# Shaping a nanobody against an arsenical resistance repressor

The target is the arsenical resistance operon repressor from Bacillales.

Target sequence: MNGMKPVEIFKALGNDTRLQILEWLKDPEKHFSPQPEEVSDFQQAGVCVTQFHKKLNVTQSTASQHLTILLRAGLVTAKRHGRWTYYKRNEEAFHQLKGMIEHDV

Starting nanobody, numbered sequentially along the chain: EVQLVESGGGLVQPGRSLTLSCAASGFTKGILIMGWYRQAPGKQRELVAAIMFDSIYIADSVKGRFTISRDNAKNSIYLQMNSLRPEDTALYYCAAVSARGDLFHLYWGQGTQVTVSS

In silico complex, binder last:
């Protein structure tokens, strides 16, 4: 968390689409289609990059841009499995952000 | 009941200054980020400046000309806009990111128009 840059956090959280992505990643089983057996556990594997452009109804390039912004801010983590990248919400990062609010206004 | 109310917009000549203000009310939890976005006709809304605790962001396009500040007593933020250019003409929105349950949400004001022309 201490390596997170405020400018990246500002950019990441200041967009309704990216906030929606983060909401979906809070409970991915509720929001995303089942994945192949090797990556079927969202808590372990994350959500495949290809699911986001479908759900957002945008191009894969546009969805990847949103995910890259979230990744640079440290709000998601990414893992590669085969030829695809999978994303999870970075729960440690959100714990730290909530702690900052509780200490300040 | 969450409200962000902007003021201070107007018509000014190039090279002049304006100060925008935004008063926040109705937030039951602390605000993580407050900031200013702008949207010119036919263009995408862009982040201009933001403040998160003691950290400040200013967009490269306005760095050196715009500054952001906070007055906690009035629960308000300000955008000081100096050396205004016609390219700064836009609808300026106050925005805030705050907690809502276990998630964060982005709140918007109604906007205040800034027009820079001769």
């Amino acid at each position: 968390m201490n390596g997170m840059k405020p400018v990246e956090i500002f950019k990441a959280l200041g967009n309704d689409t990216r906030l929606q992505i983060l909401e979906w990643l809070k409970d991915p089983e509720k929001h995303f289609s089942p994945q192949p057996e090797e990556v079927s556990d969202f808590q372990q594997a994350g959500v495949c990059v290809t699911q986001f452009h479908k759900k957002l109804n945008v191009t894969q390039s546009t969805a990847s841009q949103h995910l890259t912004i979230l990744l640079r801010a440290g709000l998601v983590t990414a893992k590669r499995h085969g030829r695809w990248t999978y994303y999870k919400r970075n729960e440690e990062a959100f714990h730290q952000l909530k702690g900052m609010i509780e200490h300040d206004v | 009941e969450v409200q962000l109310v902007e003021s201070g917009g107007g018509l000014v000549q190039p090279g002049r200054s304006l100060t925008l203000s935004c008063a926040a009310s109705g937030f039951t939890k602390g605000i993580l980020i407050m900031g200013w976005y702008r949207q010119a006709p036919g263009k995408q809304r862009e982040l201009v400046a933001a403040i998160m605790f003691d950290s400040i962001y200013i967009a490269d396009s306005v760095k050196g000309r715009f500054t952001i500040s906070r007055d906690n007593a009035k629960n308000s933020i300000y955008l000081q806009m100096n050396s205004l250019r016609p390219e700064d003409t836009a609808l300026y929105y106050c925005a805030a990111v705050s907690a809502r349950g276990d998630l964060f949400h982005l709140y918007w004001g109604q906007g205040t128009q800034v027009t820079v022309s001769s």

All structures and effects on binding described here are computed, not measured.

## CDR2 and the end of CDR3

Step 1. What happens when F53I/Y57L swaps two CDR2 rings for smaller aliphatic side chains?

Prediction: The variant binds more weakly than the starting design, which remains the running best. I53 keeps target M100 but loses target D104, while L57 touches target V7 and F10 as the tyrosine did. Reduced coverage may explain the loss, though either replacement could be responsible.

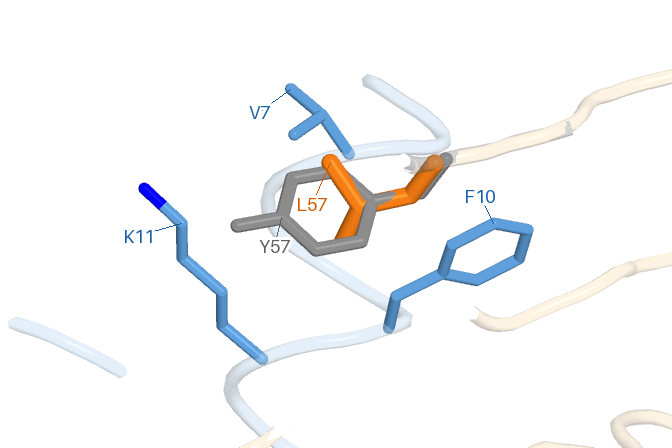
Y57L, with the old side chain in gray, the new one in orange, and target V7, F10 and K11 in blue. The close-ups each come from a single predicted structure, whose polar contacts are dashed; the text counts only contacts that most of the models share.

Step 2. How about leucine and a charged arginine at the same positions, F53L/Y57R?

Prediction: It binds much more weakly. The original rings rest against target M100, D104, V7 and F10, but the variant cannot be placed reliably, so its contacts offer no explanation.

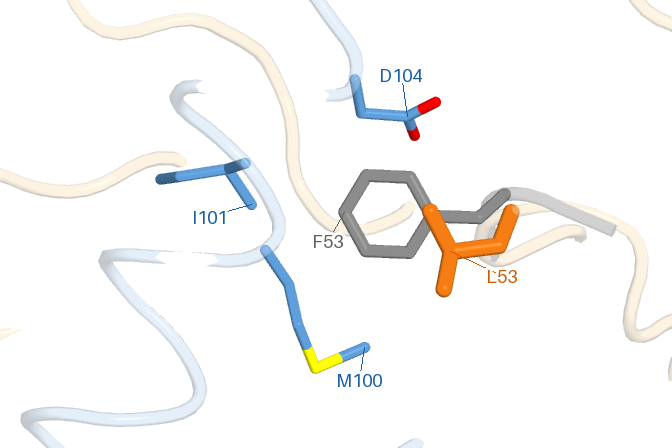
F53L beside target M100, I101 and D104.

Step 3. What does F53S/L106R do by making a CDR2 position polar and a CDR3 position positive?

Prediction: Binding is about unchanged, and the pair is not kept. S53 still touches target M100 and now hydrogen-bonds to target D104. R106 retains the leucine's contacts with target G14 and N15, adding a hydrogen bond to the G14 backbone and a salt bridge to target D16. Losses may offset these gains: binder L103 leaves target K26, and binder F104 leaves target I101.

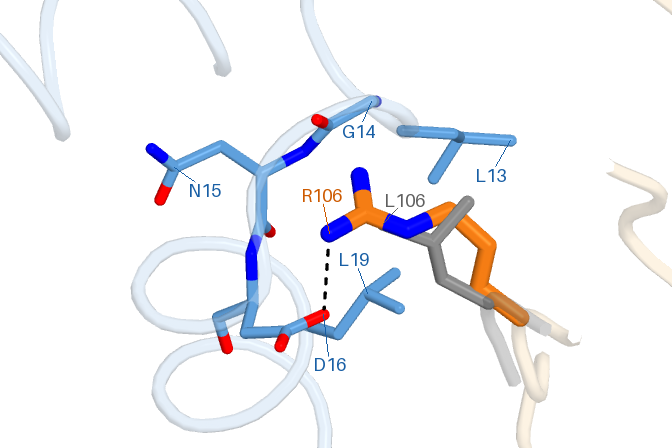
L106R beside target G14, N15 and D16.

Step 4. What follows when I51W/Y57E puts a bulky ring and an acid into CDR2?

Prediction: This design binds more weakly. I51 only grazed target F10, and W51 finds no lasting partner. Position 57 shifts from target V7 and F10 to P6 and V7, and binder M52 also loses F10. Although framework Y37 picks up that ring, poorer CDR2 packing around it is a plausible cost.

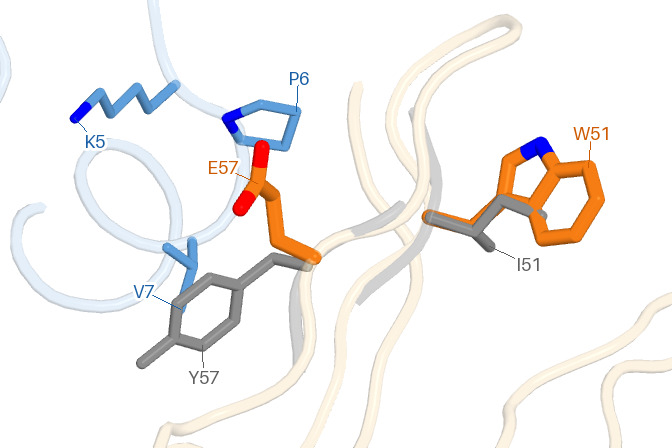
I51W/Y57E near target K5, P6 and V7, with the old binder overlaid on the new pose.

Step 5. How does M52I/L106H, with a branched residue in CDR2 and a polar ring in CDR3, compare?

Prediction: The nanobody binds far more weakly. M52 lay against target P6 and F10, and L106 against target G14 and N15. No dependable structure emerges for the variant, leaving the cause open.

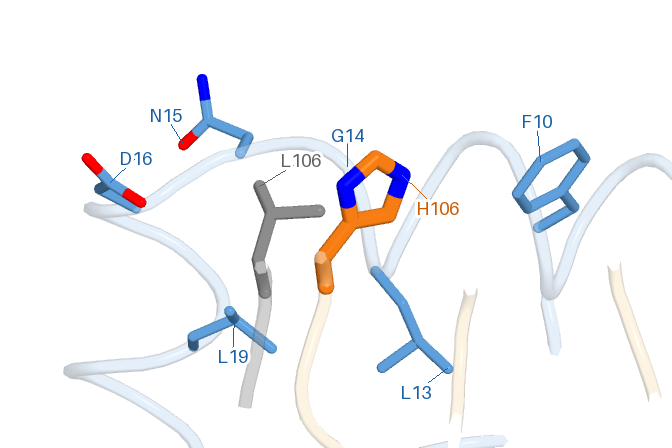
L106H near target G14, N15, D16 and L19.

## The middle of CDR3 and the neighbouring loops

Step 6. What comes of S55H/G101D, adding a ring to CDR2 and an acid to CDR3?

Prediction: The pair binds more tightly and becomes the running best. H55 sits against target P6, as serine did. G101 merely brushed target K98, whereas D101 makes a backbone hydrogen bond with target K26, although binder F104 loses target I101. Replacing flexible glycine may steady the loop, but the histidine's contribution cannot be separated out.

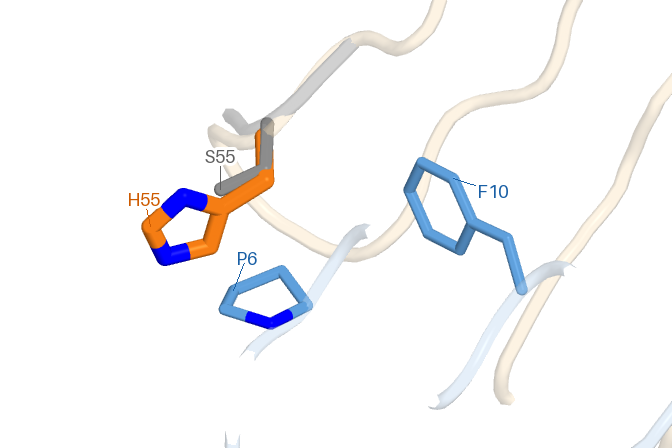
S55H beside target P6 and F10.

Step 7. What if L32T/L103Y replaces leucines in CDR1 and CDR3 with hydroxyl-bearing residues?

Prediction: It binds much more weakly than the running best. T32 keeps target I101 but loses target L97, while Y103 retains target E23 and K26. The bond from binder D101 to K26 disappears, as does the contact of binder Y57 with target F10. Threonine may suit its nonpolar surroundings poorly, or tyrosine may displace the loop.

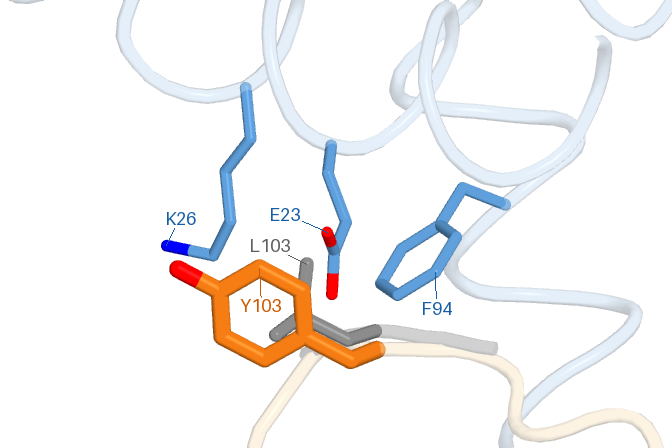
L103Y beside target E23, K26 and F94.

Step 8. How does CDR3 respond when D101G/D102I removes its adjacent acids?

Prediction: The result binds far more weakly. Glycine gives up the backbone hydrogen bond with target K26. I102 still touches K26 but lacks the aspartate's contact with target F94 and its backbone hydrogen bond with target R89. Acids probably fit this basic patch better.

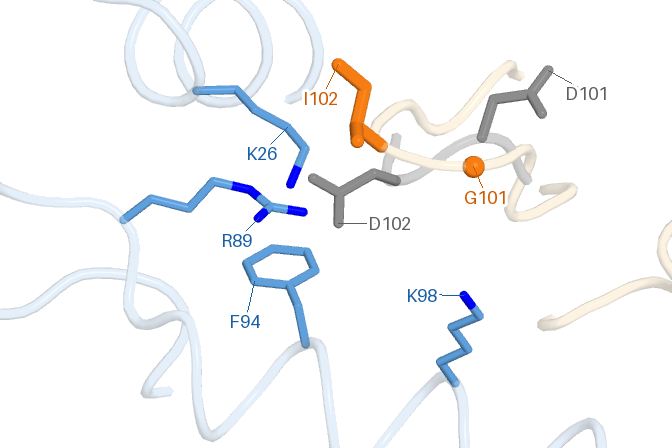
D101G/D102I near target K26, R89, F94 and K98.

Step 9. What about F53W/F104V, enlarging a CDR2 ring while removing one from CDR3?

Prediction: This variant binds much more weakly. In the running best, binder F104 reaches target L13, L22, F94 and L97; valine reaches only F94. Despite its size, W53 keeps target M100 and loses target I101 and D104. An underfilled hydrophobic pocket around binder position 104 is a likely cause, though both replacements shed contacts.

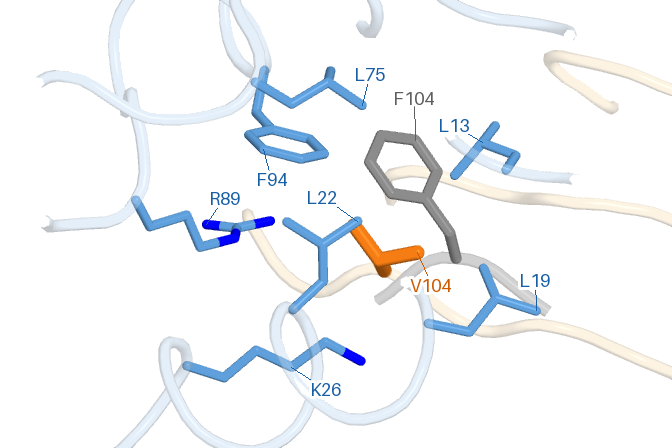
F104V among target L13, L19, L22 and F94.

Step 10. What is the effect of larger nonpolar side chains in CDR3, S98V/A99L?

Prediction: The design binds more tightly, and both replacements carry forward. A99 scarcely reached target K98 and I101, while L99 settles against both, plus target F94 and L97. Binder F104 also gains target L19. Position 98 has no persistent target contact before or after, so added burial by leucine is the likelier explanation, although it is not tested alone.

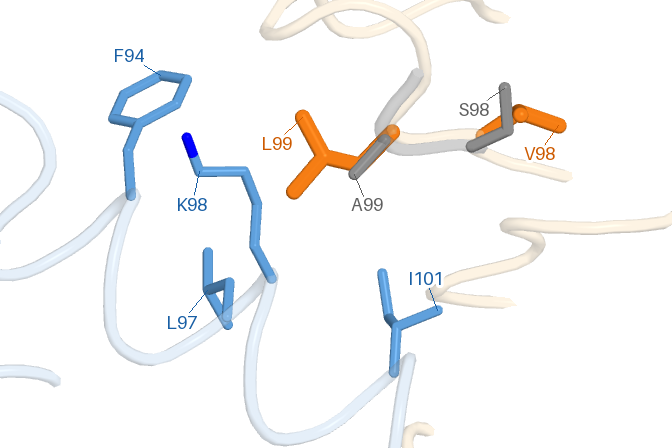
S98V/A99L near target F94, L97, K98 and I101.

## CDR1 and the surface around target F10

Step 11. What do the conservative replacements I33V/L106I do in CDR1 and CDR3?

Prediction: Together they make the nanobody bind far more weakly. The shorter V33 keeps target F10 but loses target L13. I106 stays on target G14 and trades target N15 for L19. These modest shifts suggest sensitivity to shape but do not fully explain so large a drop.

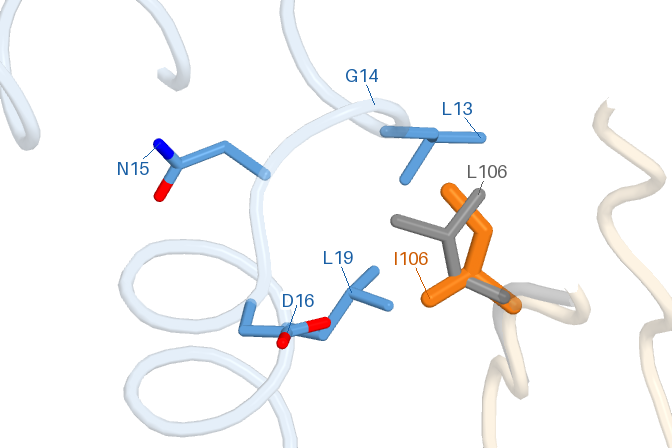
L106I beside target G14, N15 and L19.

Step 12. What happens when L32V/I51V trims side chains in CDR1 and CDR2?

Prediction: It binds about as tightly, so the running best stands. V32 holds target I101 and releases target L97, while position 51 still only skims target F10. Binder I33 gains target I9, and binder L99 loses target K98. The contact between position 32 and L97 appears dispensable, so its loss alone probably does not explain step 7.

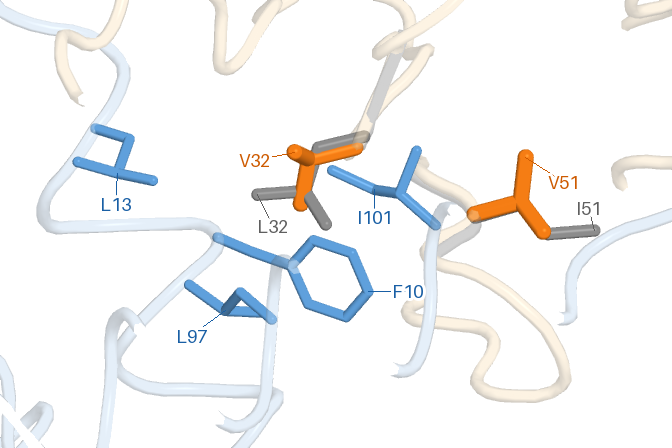
L32V/I51V with target F10, L13, L97 and I101.

Step 13. And if that valine comes with a CDR2 tyrosine, as L32V/A50Y?

Prediction: Now the design binds much more weakly. V32 behaves as in step 12, which points to A50Y. The tyrosine touches target F10, as alanine did, and adds hydrogen bonds to the backbone of target P6 and V7. However, binder M52 and Y57 both lose F10, suggesting that the extra bulk crowds them away.

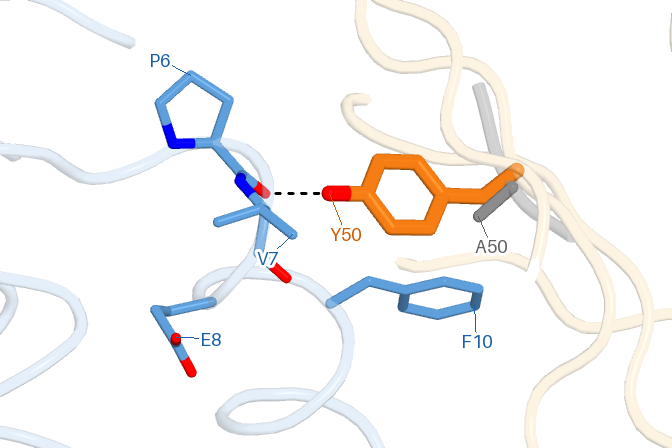
A50Y beside target P6, V7 and F10.

## The patch around target G14 and D16

Step 14. How do positive charges in CDR2 and CDR3, Y57R/L106K, fare?

Prediction: Binding stays roughly level, and neither is adopted. R57 keeps target F10 but loses target V7. K106 moves from target G14 and N15 to L19, without a salt bridge to target D16. Framework R70 gains one to target D104, perhaps balancing lost packing elsewhere. Arginine at 57 is thus tolerable here, despite step 2.

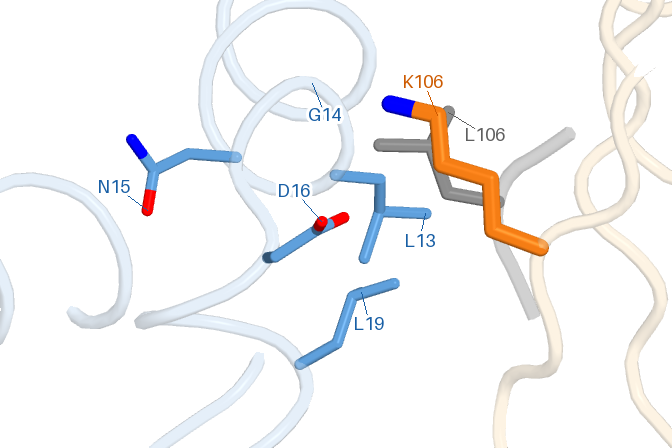
L106K near target G14, N15, D16 and L19.

Step 15. What results from replacing two CDR3 leucines with L103I/L106R?

Prediction: The variant binds more tightly and takes over as the running best. I103 keeps target E23 and releases target K26. R106 gives up target N15 but hydrogen-bonds to the backbone of target G14 and forms a salt bridge with target D16. Elsewhere, binder R70 pairs with target D104, and binder D102 packs against target R89. Arginine's ability to engage both backbone and acid plausibly helps, yet the same bonds bring no net gain in step 3, so the accompanying residues seem to matter.

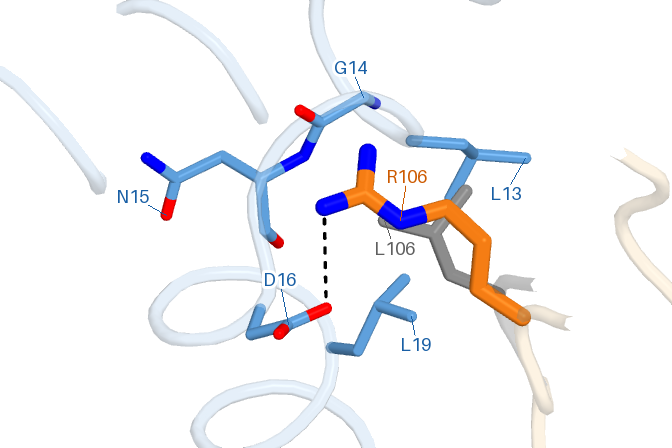
L106R with target G14, N15, D16 and L19.

Step 16. What does I33M/R106N do, with a flexible chain in CDR1 and a neutral amide in CDR3?

Prediction: It binds far more weakly and is set aside. M33 preserves contact with target F10 and L13. N106 hydrogen-bonds to target D16 and touches target L19, but the salt bridge and the hold on target G14 are gone. That loss is the more visible explanation, though methionine may contribute.

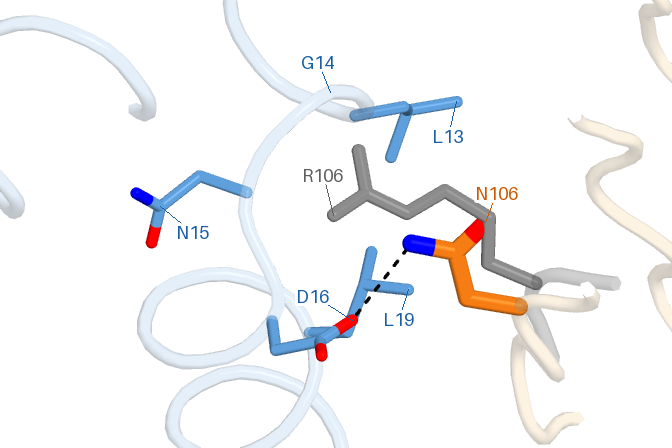
R106N near target G14, D16 and L19.

## The whole interface

The overall best comes from step 15 and carries S55H/S98V/A99L/G101D/L103I/L106R. It is predicted to bind much more tightly than the start, with a confidently modelled interface.

Final sequence: EVQLVESGGGLVQPGRSLTLSCAASGFTKGILIMGWYRQAPGKQRELVAAIMFDHIYIADSVKGRFTISRDNAKNSIYLQMNSLRPEDTALYYCAAVVLRDDIFHRYWGQGTQVTVSS

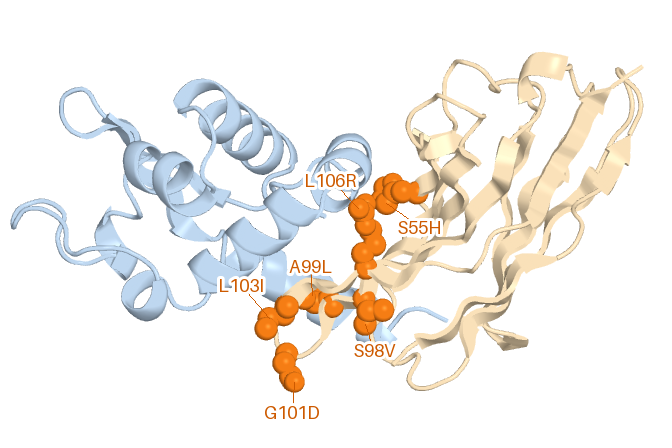
The final complex, with the target in pale blue, the binder in pale orange and the changed side chains as orange spheres.

The predictions favor a closely fitted hydrophobic centre. Binder I33, a small A50, M52, H55 and Y57 surround target F10. A large ring at binder 104 covers target L13, L19, L22 and F94, leucine at 99 reaches target F94 and I101, and binder F53 lies over target M100.

Around that centre, they favor complementary charges: aspartates at binder 101 and 102 near target K26, R89 and K98, and arginine at 106 facing target G14 and D16.

They argue against bulk at binder 50, a small side chain at 104, removing the CDR3 acids, or exchanging R106 for a short neutral amide. Because the replacements come in pairs, each preference is an inference, and a new hydrogen bond is best weighed against whatever neighbouring packing is lost with it.